# Fitting a nanobody to a DUF4031 domain-containing protein

The surface this nanobody covers on the DUF4031 domain-containing protein is a largely hydrophobic patch of helix, bordered by loops that offer backbone groups and polar side chains. Every structure and outcome here is a model's prediction, not an experimental measurement.

Target sequence: MLYLDRPTVPWRGRLWSHLISDVSYAELHAFAEALGAPRRGFDRDHYDIPAERFPMAVWLGAQVVPSRDLVRLLRDAGLRRPKHLTRPRPPRHSRDLALPAPDLG

Starting nanobody: QLQLVESGGGLVQAGGSLRLSCTASGSAYVMGWFRQGPGKEREFVASIRVSNGDTYYVDSVKGRFTISRDNAKNTLYLQMNSLKSEDTAVYYCAAVVIRGGILYQHWGKGTRVTVSS

This is the structural model for those sequences.
């Protein structure tokens, strides 16, 4: 199942939500592709989704949940990758955001 | 193939109300309403998840529009109150069906809503 929180996180003049799967990263990437969300929006265990894509994500079947439920769902599925437990990634392409995307909260 | 038939469109004065209906020939995962205004792209209006009744609305219609579903009649409704000229559009009933892990979107032919000033 795909889940996301409401787009309440302000960053770079936009509001953001977090999109996850409780099944697999493969399911998550396939849904993001159908949504038109770029792969560079993937951050360890979720996609960062701007508010303008939120209605289509809900329409395509993502369930809206509180942000705390996202962390629990990832943990219960064995898919949680918190920032302090992962090695730093190499920088993405320079057209990606100059600041880190909002973290899953 | 899932069939969706809309009704209830028409001409209404600003501040007025209309109720749109959509009869579906079968089950869906999500049902909803989209609209396309003159010279504009089609936009999401509201959705309802069939399994649990959860609803979602675009901000511009919150508090004015109510999506609902009658399970016995397999009919989707959109109650539109406090209508504004910017609500003038063709309104489409839509549904998402999942079969074999593949998403299919189905669309009605649309019903025209004109809101006069």
């Amino acid at each position: 199942m795909l889940y996301l929180d409401r787009p309440t996180v302000p960053w770079r003049g936009r509001l953001w939500s977090h999109l996850i799967s409780d099944v697999s990263y493969a399911e998550l990437h396939a849904f993001a592709e159908a949504l038109g969300a770029p792969r560079r929006g993937f951050d360890r265990d979720h996609y960062d989704i701007p508010a303008e894509r939120f209605p289509m994500a809900v329409w395509l079947g993502a369930q809206v949940v509180p942000s705390r439920d996202l962390v629990r769902l990832l943990r219960d599925a064995g898919l949680r990758r918190p920032k302090h437990l992962t090695r730093p990634r190499p920088p993405r392409h320079s057209r990606d955001l100059a600041l880190p995307a909002p973290d899953l909260g | 193939q899932l069939q969706l038939v809309e009704s209830g469109g028409g001409l209404v004065q600003a501040g007025g109300s209309l109720r749109l209906s959509c009869t579906a020939s079968g089950s869906a995962y999500v049902m909803g309403w989209f609209r396309q205004g003159p010279g504009k792209e089609r936009e999401f209006v509201a959705s309802i998840r069939v399994s649990n009744g959860d609803t979602y609305y675009v901000d511009s219609v919150k508090g004015r529009f109510t999506i609902s579903r009658d399970n016995a009649k397999n009919t989707l409704y959109l109650q539109m109150n406090s209508l504004k000229s910017e609500d003038t559009a063709v309104y489409y009933c839509a549904a998402v069906v999942i079969r074999g892990g593949i998403l299919y979107q189905h669309w009605g032919k649309g019903t025209r809503v004109t809101v006069s000033s």

Numbering runs sequentially along each chain, not by an antibody scheme. At the start, binder Val30, Phe34, Phe44, Ala94 and Val96 gather around target Trp59, and binder Gln105 hydrogen-bonds to it. Each variant is built from and compared with the reference, the best design so far, which begins as the starting nanobody.

## 1. Y104T

Binder Tyr104 makes no lasting contact with the target, so what does a smaller threonine do? Predicted affinity is about the same, and the reference stays. Thr104 also lacks a steady contact, and although binder Leu103 now meets target Leu60, this brings no evident benefit.

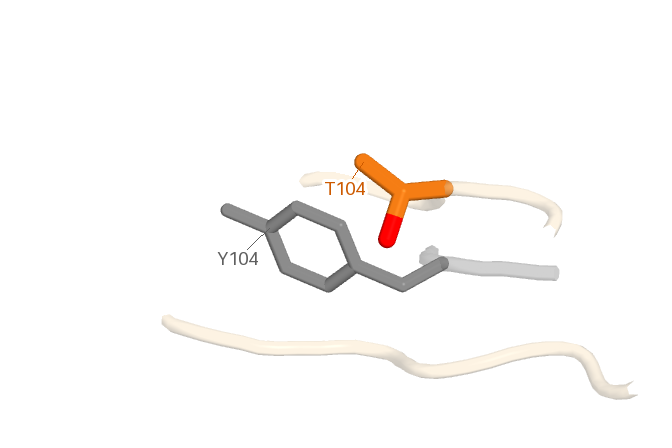
Y104T, with the old side chain gray and the new one orange; target residues, blue in close-ups, are too distant to appear here. Dashes in these pictures mark polar contacts in a single prediction; the text counts only contacts that most of the models share.

## 2. G32V

What happens when valine replaces binder Gly32, which just grazes target Trp59? The variant has lower predicted affinity and is set aside. It cannot be placed reliably on the target, perhaps because a branched side chain crowds the tryptophan.

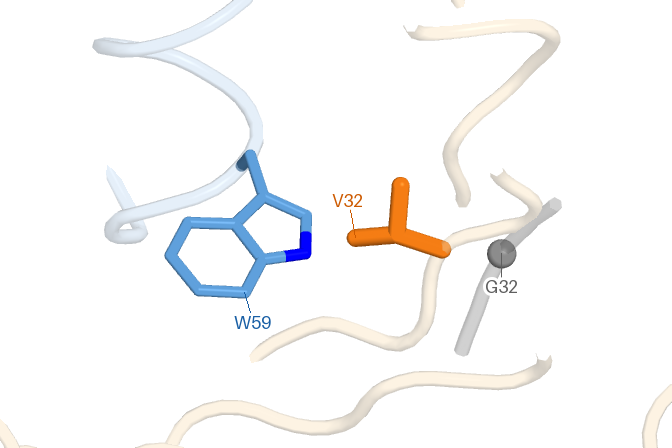
G32V beside target Trp59.

## 3. A94W

Binder Ala94 rests against target Trp59; how does a tryptophan compare? Predicted affinity is lower, so alanine stays. No dependable binding arrangement emerges. Aromatic rings can stack, but a space suited to a methyl group probably cannot hold an indole.

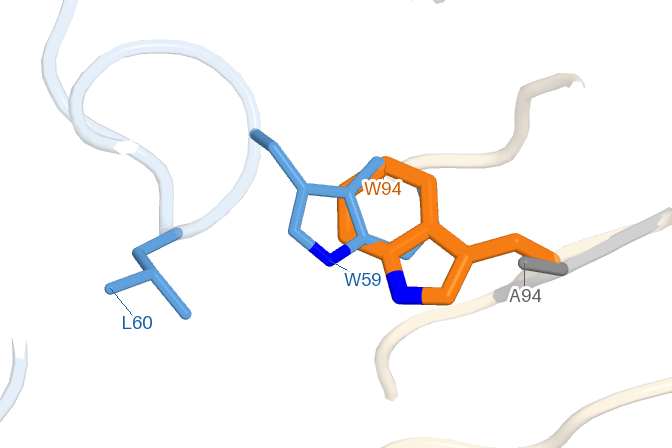
A94W laid onto the reference pose, with target Trp59 and Leu60.

## 4. V30L

What comes of lengthening binder Val30, another neighbor of target Trp59, to leucine? The substitution lowers predicted affinity and is dropped. The binder's placement becomes uncertain, which suggests that the longer side chain fits poorly here.

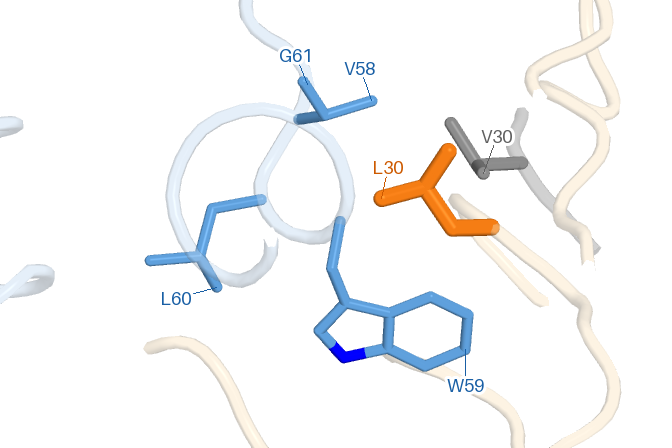
V30L with target Val58, Trp59, Leu60 and Gly61.

## 5. S47D

Binder Ser47 brushes target Val58 and Trp59; how does aspartate fare there? Predicted affinity comes out lower, and serine remains. The complex is no longer modelled with confidence. A likely cost is stripping water from a charged group beside nonpolar side chains.

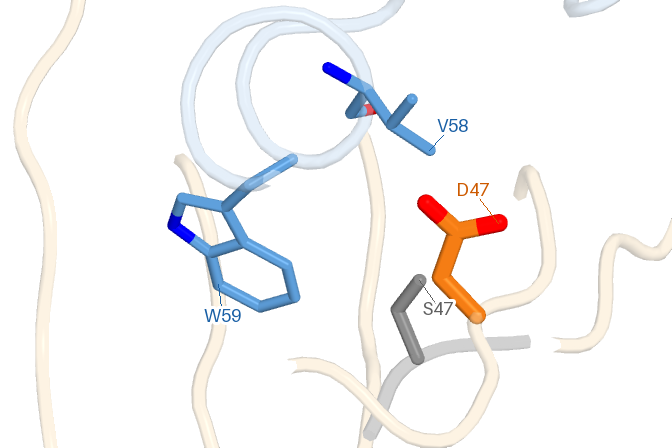
S47D near target Val58 and Trp59.

## 6. M31I

What does isoleucine do in place of binder Met31, which only skims target Trp59? It leaves predicted affinity essentially unchanged and is not carried forward. Ile31 touches Trp59 just as lightly, while binder Ser47 settles against that ring without an apparent gain.

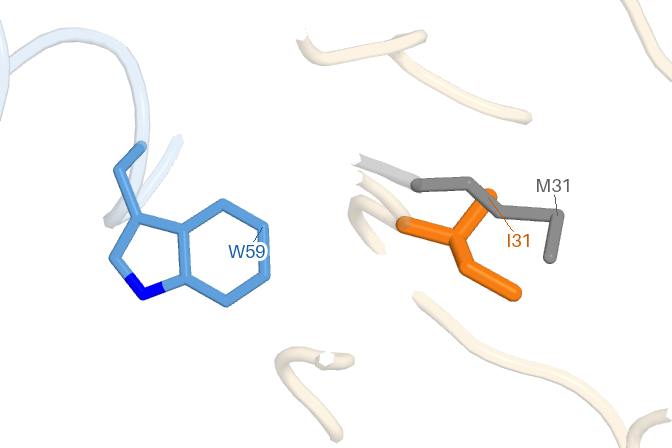
M31I with target Trp59.

## 7. G32I

How does isoleucine serve at binder Gly32, on the fringe of target Trp59? Predicted affinity is lower than for the reference, which keeps its glycine. As with valine, no reliable pose appears. Both results suggest too little room for a branched side chain.

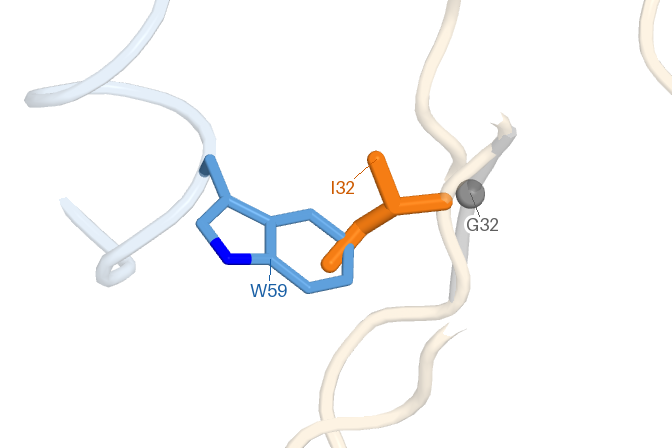
G32I overlaid on the reference pose, with target Trp59.

## 8. Y56I

Binder Tyr56 lies against target Phe54 and Val58; what if it becomes isoleucine? The result is lower predicted affinity, so tyrosine is retained. The variant's position on the target is unresolved. Isoleucine is hydrophobic, but may be unable to cover this patch as a flat ring does.

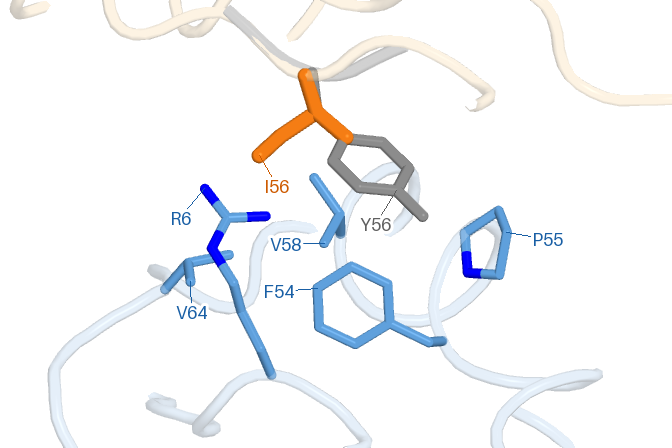
Y56I with target residues including Phe54, Pro55 and Val58.

## 9. Y56M

What about flexible methionine where binder Tyr56 meets target Phe54 and Val58? Predicted affinity is lower here too, and the reference holds. Again there is no trustworthy pose, which hints that flexibility cannot make up for the loss of tyrosine's shape.

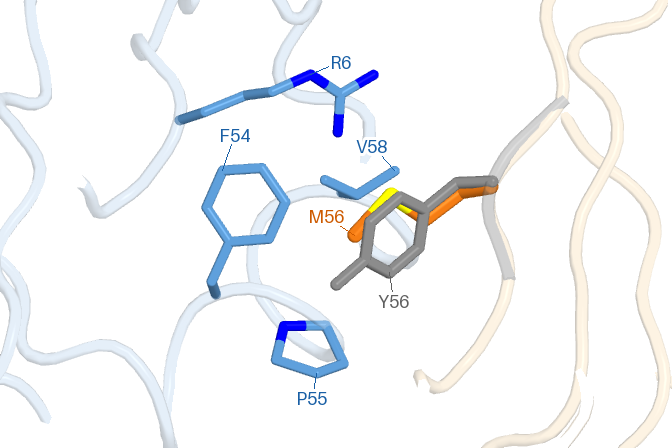
Y56M laid onto the reference pose, with target Arg6, Phe54, Pro55 and Val58.

## 10. R49Y

Binder Arg49 hydrogen-bonds to the backbone of target Gly61; what follows from a switch to tyrosine? This variant is lower in predicted affinity and is discarded. Its docking is uncertain. Tyrosine's rigid ring probably cannot present a donor to the loop as arginine's long, flexible chain does.

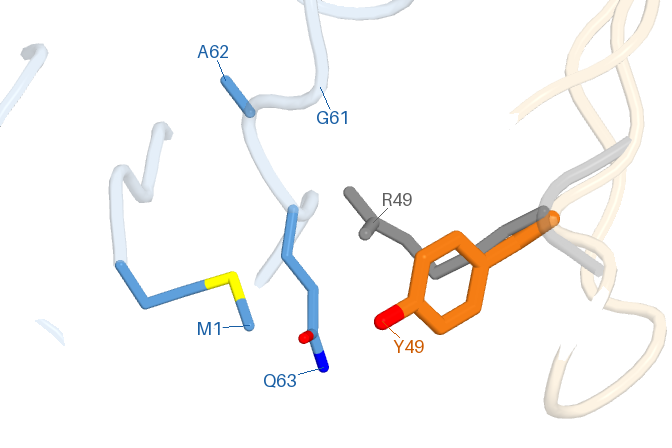
R49Y overlaid on the reference pose, with target Met1, Gly61, Ala62 and Gln63.

## 11. M31L

How does leucine compare with binder Met31, in marginal contact with target Trp59? Predicted affinity is higher, and M31L enters the reference. Leu31 still only grazes Trp59, so the contacts do not explain the gain. Leucine may sit within the nanobody's own fold better than methionine or isoleucine.

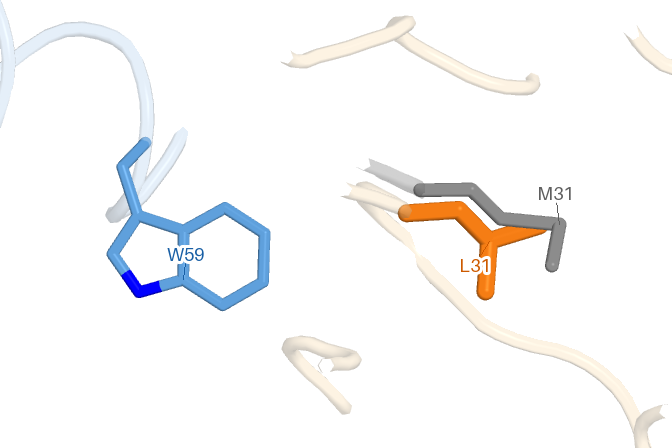
M31L with target Trp59.

## 12. Y56M

In the Leu31 reference, binder Tyr56 touches target Phe54, Pro55 and Val58; what does methionine do now? Predicted affinity is far lower, and tyrosine stays. The variant has no well-defined placement. All the substitutions tried here point to a preference for the broad aromatic side chain.

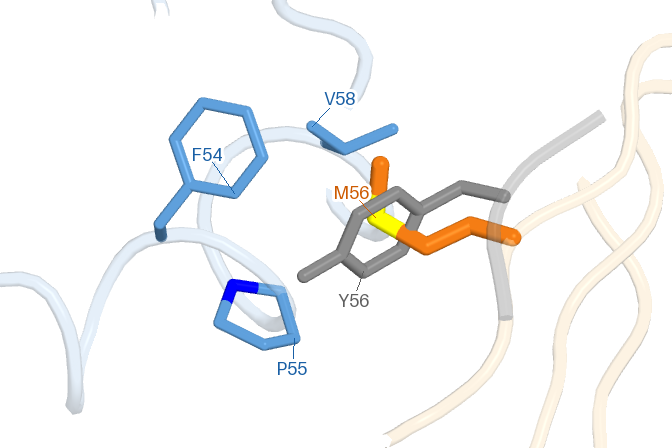
Y56M with target Phe54, Pro55 and Val58.

## 13. L103I

Binder Leu103 leans on target Leu60; what changes with its isomer, isoleucine? The variant shows higher predicted affinity, so L103I joins M31L in the reference. Ile103 keeps the Leu60 contact and also reaches target Phe31. Moving the branch point seems to extend the hydrophobic fit without adding bulk.

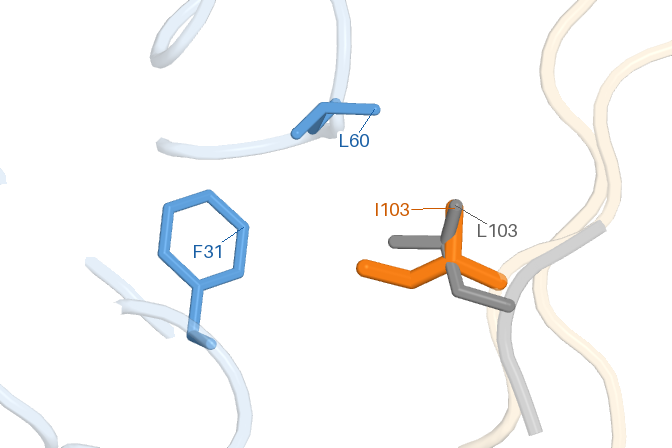
L103I with target Phe31 and Leu60.

## 14. R49G

Binder Arg49 now hydrogen-bonds to the backbone of target Gly61 and Ala62 and lies along Gln63; what is the effect of glycine? Predicted affinity falls far lower, and arginine is kept. Gly49 holds no steady contact with the target. As with tyrosine, losing arginine's hold on the loop is the likely cause.

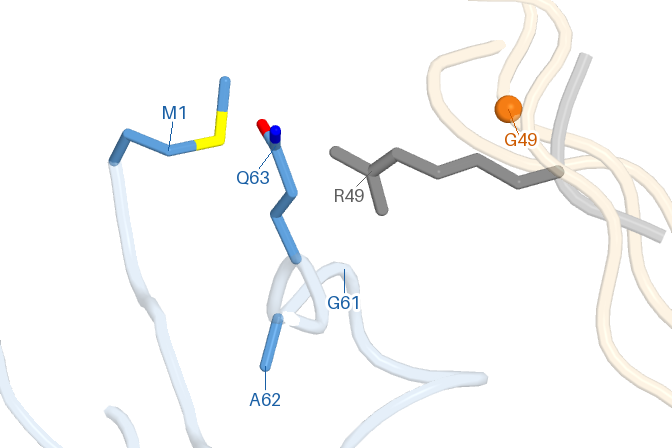
R49G with target Met1, Gly61, Ala62 and Gln63.

## 15. V96T

What if binder Val96, in contact with target Trp59 and Leu60, becomes the similarly shaped threonine? Lower predicted affinity leaves valine in place. Thr96 still meets Trp59 but loses Leu60. A hydroxyl probably suits this nonpolar surface less well than the methyl it replaces.

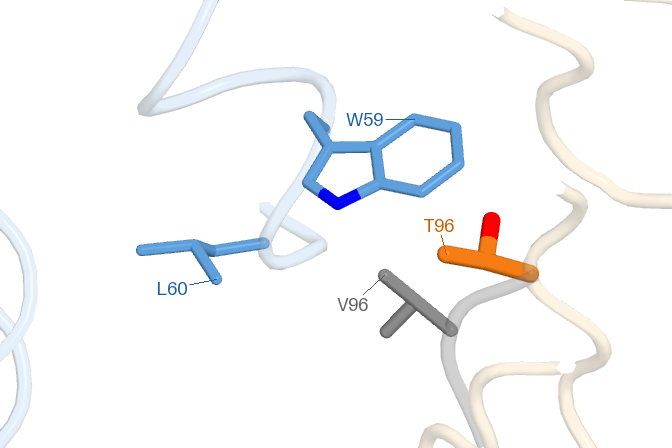
V96T with target Trp59 and Leu60.

## 16. V30L

Binder Val30 still sits against target Trp59; how does leucine fare alongside M31L+L103I? Predicted affinity is much lower, and the reference is unchanged. The pose is uncertain in this background too, consistent with a tight space around valine.

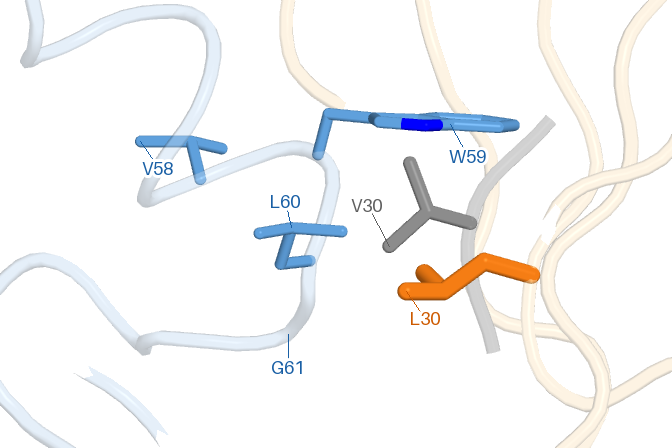
V30L with target Val58, Trp59, Leu60 and Gly61.

## 17. Y29N

Binder Tyr29 has no persistent target contact; what does asparagine do there? It gives higher predicted affinity, and Y29N is carried forward. Asn29 has no steady contact either, so the interface offers no direct explanation. An effect on the binder's loop shape is possible.

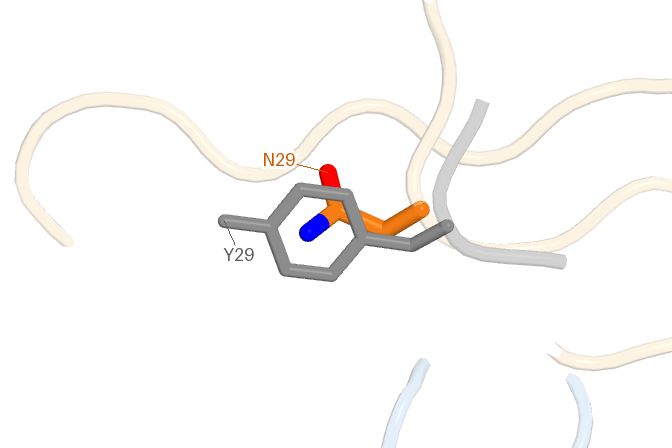
Y29N, with no target residue near enough to be drawn.

## The resulting design and what the target wants

The best design overall carries Y29N+M31L+L103I. Its predicted affinity is far higher than that of the start, and its interface is modelled with confidence.

Final sequence: QLQLVESGGGLVQAGGSLRLSCTASGSANVLGWFRQGPGKEREFVASIRVSNGDTYYVDSVKGRFTISRDNAKNTLYLQMNSLKSEDTAVYYCAAVVIRGGIIYQHWGKGTRVTVSS

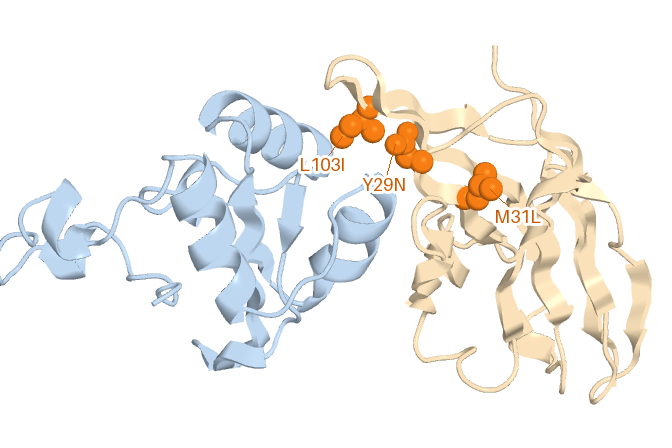
The whole final complex, with the target pale blue, the binder pale orange and the side chains that differ from the start as orange spheres.

The predictions favor a close, mostly nonpolar fit around target Trp59, made by binder Val30, Phe34, Ser47, Ala94 and Val96, with a hydrogen bond from Gln105. Binder Phe44 covers nearby target Pro55, although it, like Phe34 and Gln105, is never varied.

Around that center, they favor tyrosine at binder position 56 against target Phe54, arginine at 49 to reach the backbone of target Gly61, and isoleucine at 103 to span target Phe31 and Leu60. Binder Leu31 and Asn29 are also preferred, despite little or no direct contact.

The substitutions to avoid, by these predictions, are added bulk at binder positions 30, 32 and 94, a negative charge at 47, a hydroxyl at 96, and the loss of either the ring at 56 or the long hydrogen-bond donor at 49.